# Redesigning a minibinder against Groucho

Our target is part of Groucho, a transcriptional corepressor of bilaterian animals.

Target sequence: QGRQLKQHDFSSQIFSLGYCPTGEWLAVGMESSNVEVLHCSKPDKYQLHLHESCVLSLKFAYCGKWFVSTGKDNLLNAWRTPYGASIFQSKESSSVLSCDISTDDKYIVTGSGDKKATLYEVIF

The site centers on a β-strand near the end of this chain, with a neighboring strand and loops alongside. We approach it with an 85-residue minibinder.

Starting binder: DDDPDPALRRYVVFIGPLDLNDEPDVERLVKAAERILRSRASDRKVFIGYDGRKAEFEANSAEFAEFLRALREQLARLRRRRRRQ

Backbone model:
Amino acid sequence: QGRQLKQHDFSSQIFSLGYCPTGEWLAVGMESSNVEVLHCSKPDKYQLHLHESCVLSLKFAYCGKWFVSTGKDNLLNAWRTPYGASIFQSKESSSVLSCDISTDDKYIVTGSGDKKATLYEVIF
Amino acid sequence: DDDPDPALRRYVVFIGPLDLNDEPDVERLVKAAERILRSRASDRKVFIGYDGRKAEFEANSAEFAEFLRALREQLARLRRRRRRQ
Repeated sequence: QGRQLKQHDFSSQIFSLGYCPTGEWLAVGMESSNVEVLHCSKPDKYQLHLHESCVLSLKFAYCGKWFVSTGKDNLLNAWRTPYGASIFQSKESSSVLSCDISTDDKYIVTGSGDKKATLYEVIF
Repeated sequence: DDDPDPALRRYVVFIGPLDLNDEPDVERLVKAAERILRSRASDRKVFIGYDGRKAEFEANSAEFAEFLRALREQLARLRRRRRRQ
């Protein structure tokens, strides 16, 4: 007997979300600054609290082992899937409005409110 | 290699898992750090996540150079251990 994710009550507006490419996890970024990671078929969930303002974008690495979130707090956070151990945090010069990850997981790109793009070369 | 574009920033991040007791992992990290240290880009930041820890450096800093020196010492230790086995 399973509980469906669509019945989960969130405590804040959802501004961003990402689906883990492995099919197991959903991550949501909220106006309240929280990120929640939910398992798609099991009751497992995790709440992540390193942002200080609205979480504006979120993207999983194509391998599914990590994901990034960006926010109005000028932060990019990288997290281990699914329990959200912090990998790194970068504070940019302005709100980080958007992000994406290249299909080979070798690059993270962000777009910020001060009209800058930042390219992060990923090394494993 | 023209003048740096102030609207484009280029950073480097190591996303593990990296095990500093694993010779291949340390070798990859040393190789990458050496490449970064040879870089002339003035704005580069380096973010390293390994073994549940985080480190952040300016690529041109003495701290990053010292980190690379420590990594080279670790690689040498691992290679000596392997040869005894």

Nobody measured binding here; every structure and effect we discuss comes from a predictive model.

The binder's first strand pairs with the target's through backbone hydrogen bonds running from target A117 to I123. Its side chains reach a polar patch around target E92 at one end and a hydrophobic patch around target F88 at the other. We build each variant on the incumbent, the best design so far, and compare the two.

## 1. L18M/R28Q/K54L

Binder L18, in a loop, has no steady contact, and helical R28 grazes target F124. K54, on the third strand, hydrogen-bonds to target S86 and lies against I87 and F88.

This variant is worth a look, because it is predicted to impair binding. M18 brushes target F124, Q28 bonds to its backbone, and L54 keeps only F88. The binder shifts and R9 loses its salt bridge to target E92, which may outweigh the gains.

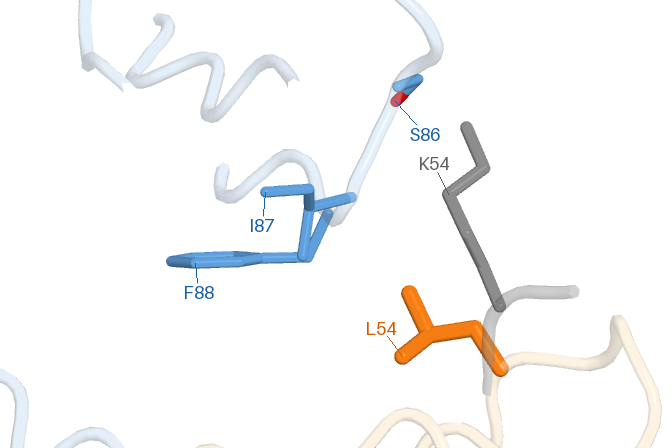
K54L beside target S86, I87 and F88, with the old side chain gray, the new one orange and target residues blue. Dashes in these pictures mark polar contacts in a single prediction; the discussion ignores those that don't recur across predictions.

## 2. R9Q/K54D

Alongside K54, we change first-strand R9, which forms a salt bridge with target E92, hydrogen-bonds to S93 and T118, and rests against K116.

The predicted effect on binding is strongly unfavorable, and the model cannot place the binder reliably. Neutral glutamine cannot form that salt bridge, though the charge reversal at 54 could also contribute.

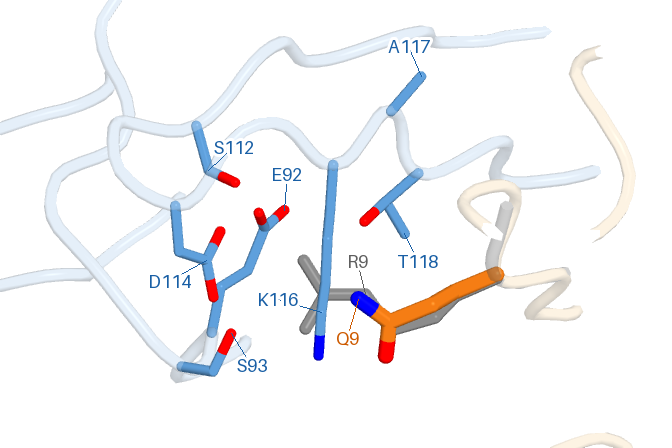
R9Q with target E92, S93, K116 and T118.

## 3. R10Q/V12I

Both sit on the first strand, R10 skimming target L119 and V12 resting on I123.

Introduced into this binder, the pair is predicted to weaken binding. Q10 still skims target L119, while I12 only grazes E121 and I123. R9 loses target E92, S93 and K116, suggesting that its neighbors influence its placement.

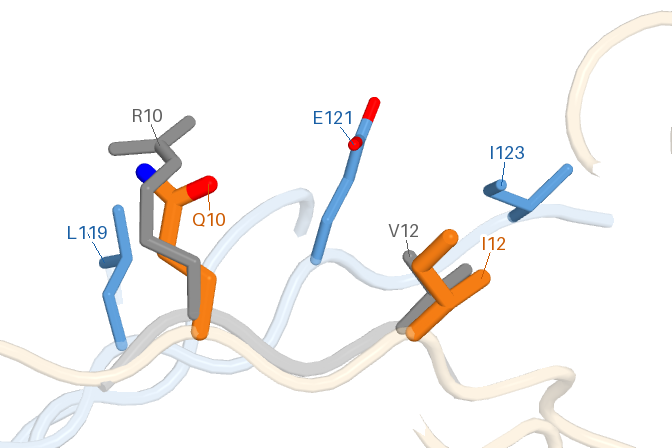
V12I and R10Q with target L119, E121 and I123.

## 4. Y11I/V13I/R44N

Within the paired strand, Y11 lies on target T118 and Y120, and V13 on F88 and V122. R44, on the second strand, forms a salt bridge with target E121.

This one deserves attention because predicted binding falls sharply. No convincing complex emerges. Losing an aromatic surface and a charge together could explain that, but we cannot separate the substitutions.

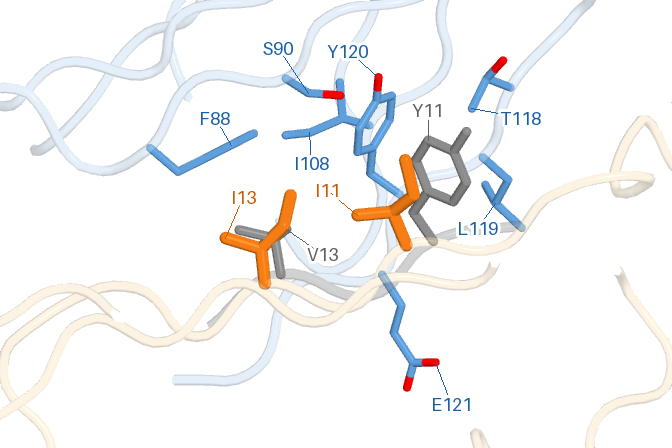
V13I and Y11I with target F88, T118 and Y120.

## 5. L8I/R9A/Y11L

L8 rests on target A117, R9 reaches the polar patch, and Y11 covers T118 and Y120.

The modelled effect on binding is unfavorable. The binder moves: I8 meets target L119 and E121, L11 meets E121, and A9 keeps only a backbone bond to L119. R10 picks up target S90 and K91, but V13 leaves F88. The larger side chains probably helped align the strand.

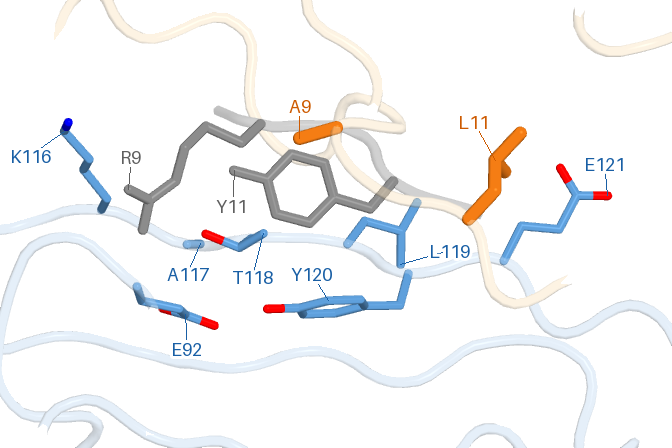
R9A and Y11L with target E92, T118 and Y120.

## 6. R10V/F14L

R10 has only a glancing contact with target L119, while first-strand F14 lies against I123.

In this binder, the substitutions are expected to impair binding. Both new residues keep those partners, and V13 gains target Y120, but R44 loses its salt bridge to E121. The local contacts offer little explanation.

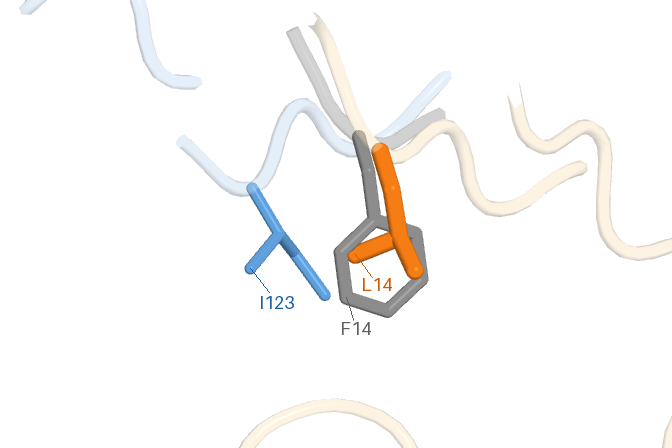
F14L beside target I123.

## 7. A32Y/I36L

In the first helix, A32 sits against target I123, and I36 has no lasting target contact.

The pair merits a look for its large predicted loss of binding. The model finds no dependable arrangement. Tyrosine may be too bulky where alanine fitted, although I36L could also disturb the binder's own packing.

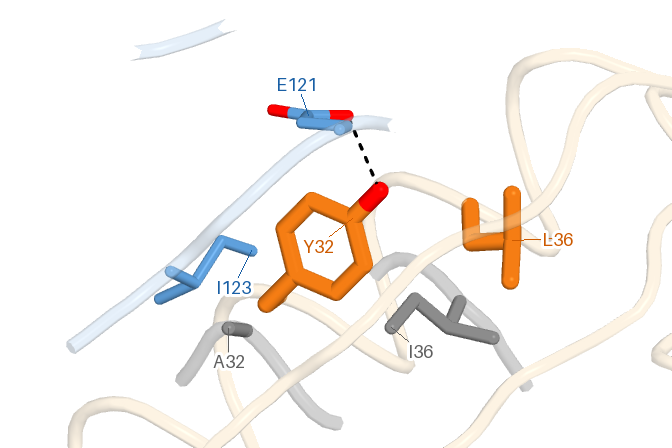
A32Y and I36L with target E121 and I123.

## 8. R9S/F14V

R9 bridges to target E92 at one end of the strand, and F14 contacts I123 near the other.

The computed effect on binding is negative. S9 retains just a backbone bond to target L119, V14 moves to F124, and R44 loses E121. Serine is presumably too short to replace arginine's network.

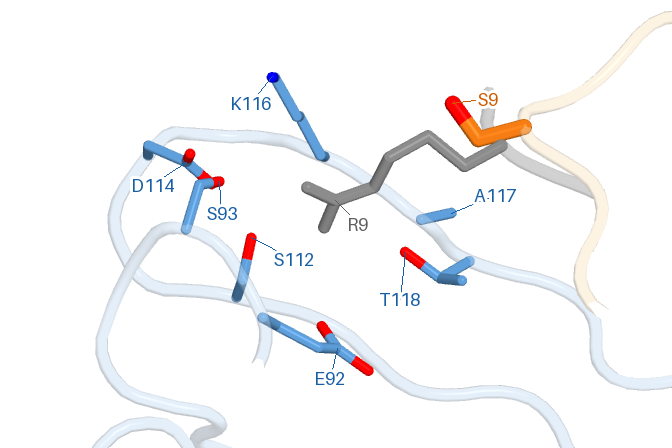
R9S with target E92, S93, K116 and T118.

## 9. R9M/Y11D

These two strand residues share target T118, with R9 also reaching E92 and Y11 reaching Y120.

Once introduced, the substitutions are predicted to reduce binding. The binder's position is uncertain, so we cannot read new contacts. Methionine offers length without charge, and aspartate lacks tyrosine's broad surface; either could matter.

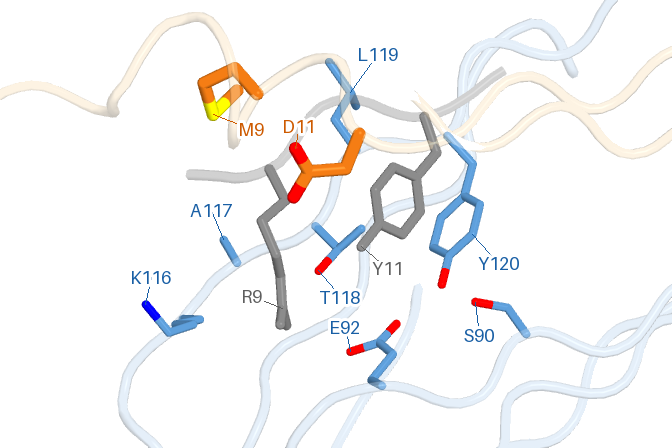
R9M and Y11D, laid onto the earlier design's pose, with target E92, T118 and Y120.

## 10. G49V/A70I/E73R

G49, on the second strand, just brushes target I87. A70 and E73, in the second helix, make no steady target contact.

This variant is worth a look, because it greatly improves predicted binding, and it becomes the incumbent. V49 lightly touches target I87 and F88, while I70 and R73 stay off the interface. R9 adds a hydrogen bond to target S112 and a salt bridge to D114, though V12, V13 and I15 shed some hydrophobic contacts. Valine suits strands better than glycine and may steady the fold, but no substitution can claim the credit alone.

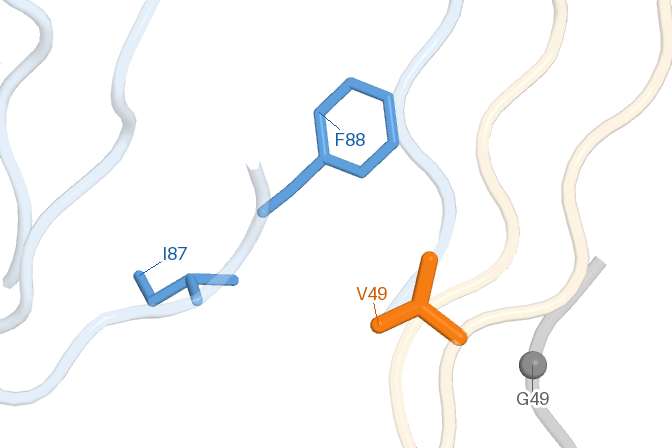
G49V with target I87 and F88, the old binder laid onto the new pose.

## 11. F14Y/F47I

In the new incumbent, F14 lies on target I123, and second-strand F47 on F88.

The predicted effect on binding is heavily unfavorable. I47 makes no steady contact. Y14 takes target F88 and the backbone bonds to E121 and I123, which is normally V13's role. That suggests the strand has slipped by one residue.

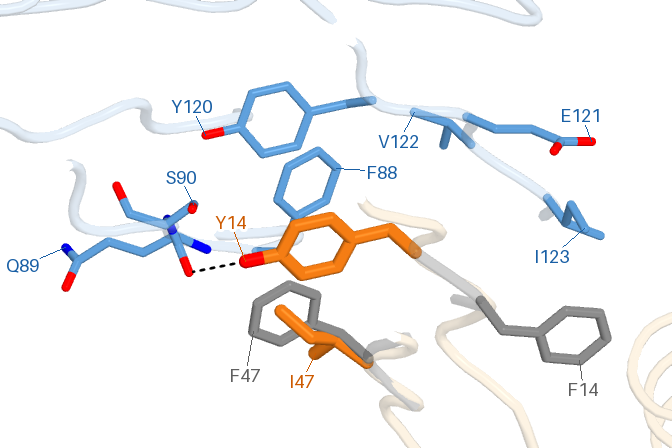
F14Y and F47I with target F88, E121 and I123.

## 12. L8I/F14V/R28K

L8 contacts target A117, F14 contacts I123, and R28 now hydrogen-bonds to the backbone of F124.

Placed in this binder, the trio is predicted to weaken binding greatly. I8 keeps target A117, K28 lies on I123, and V14 takes over V13's partners. The binder shifts, and R9 loses target E92, S112 and D114, so strand slippage again looks likely.

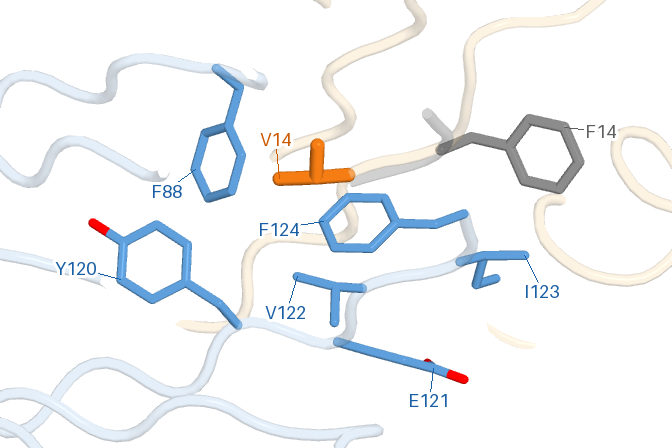
F14V with target F88, E121 and I123.

## 13. L8I/R10A

L8 rests on target A117, and R10 grazes L119 and E121.

The pair deserves attention because it improves predicted binding, so we carry both substitutions forward. I8 only brushes target A117, and A10 brushes L119. These contacts do not explain the gain, though arginine at 10 appears dispensable.

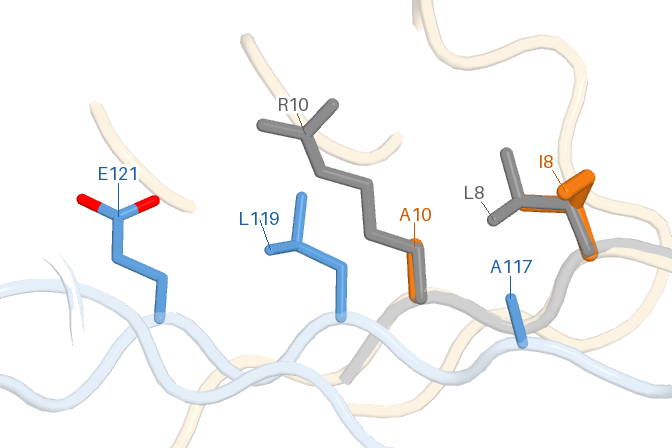
L8I and R10A with target A117, L119 and E121.

## 14. R9S/A10Q

R9 now holds target E92, D114, S93, S112 and T118, while A10 skims L119.

The modelled effect on binding is strongly negative. S9 keeps target K116 and a backbone bond to A117, and Q10 takes over T118 and the bond to L119. Binder P6 and A7 lose their backbone bonds as the chain moves, plausibly because arginine no longer anchors it.

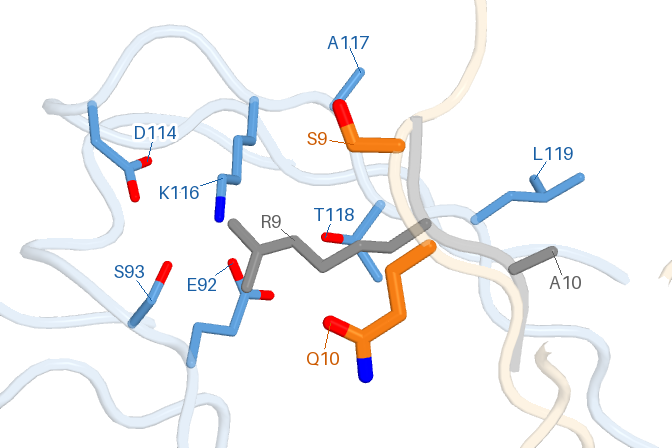
R9S and A10Q with target E92, D114, T118 and L119.

## 15. A10Q/F14V/K54Q

A10 grazes target L119, F14 lies on I123, and K54 now bonds to the backbone of Q89.

Introduced together, these are expected to impair binding. Q54 preserves its bond, but Q10 pairs with target A117 and L119, and V14 with E121 and I123. R9 loses target E92 in the shift, again consistent with a misaligned strand.

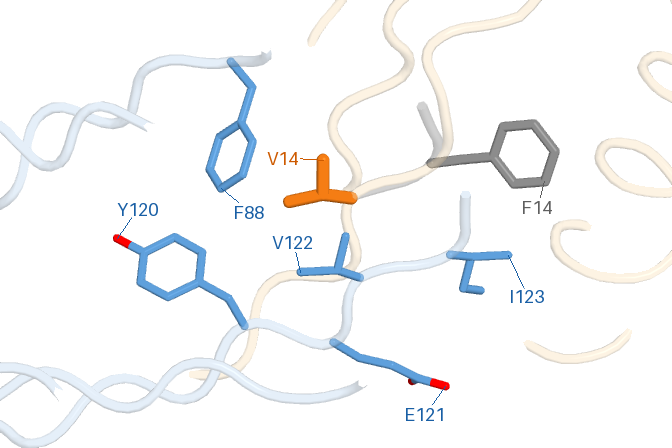
F14V with target F88, E121 and I123.

## 16. R9S/Y11R/K54Q

R9 occupies the polar patch, Y11 covers target T118 and Y120, and K54 bonds to Q89.

This variant merits a look for its steep drop in predicted binding. Q54 keeps its bond, S9 holds only target K116 and A117, and R11 merely grazes L119. The binder shifts and V13 leaves target F88. Arginine at 11 apparently cannot stand in for arginine at 9.

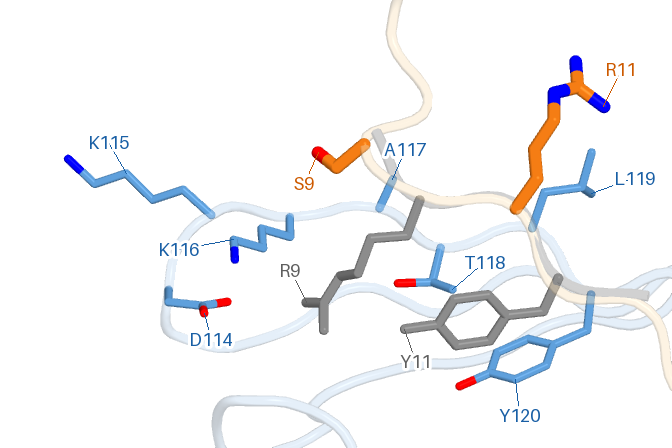
R9S and Y11R with target D114, K116, T118 and Y120.

## What this target wants

The best design carries L8I/R10A/G49V/A70I/E73R. It has a confidently modelled interface and far better predicted binding than the start.

Final binder: DDDPDPAIRAYVVFIGPLDLNDEPDVERLVKAAERILRSRASDRKVFIVYDGRKAEFEANSAEFAEFLRILRRQLARLRRRRRRQ

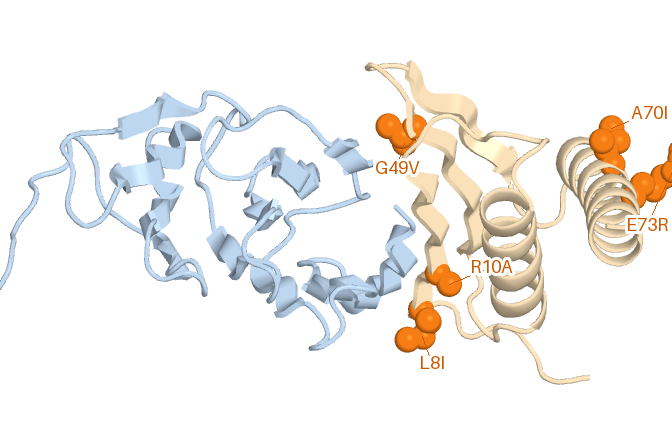
The final complex, target pale blue and binder pale orange, with side chains that differ from the start as orange spheres.

The predictions favor a binder strand paired along target K116 to I123, with its alignment preserved. Position 9 favors arginine, long and charged enough to reach target E92 and D114. Position 11 favors tyrosine over target T118 and Y120. Hydrophobic V13, I15 and V49 gather around target F88, while F14 covers I123. Around this core, binder R35 forms a salt bridge with target E121, and R28 and K54 bond to the target backbone.

The predictions disfavor replacing R9, Y11 or F14, since every variant doing so fares worse, and they caution against bulk at 32. Because substitutions always come in groups here, these preferences remain inferences. The predicted gains come from changes at the interface's margins or away from it, with those central side chains left in place.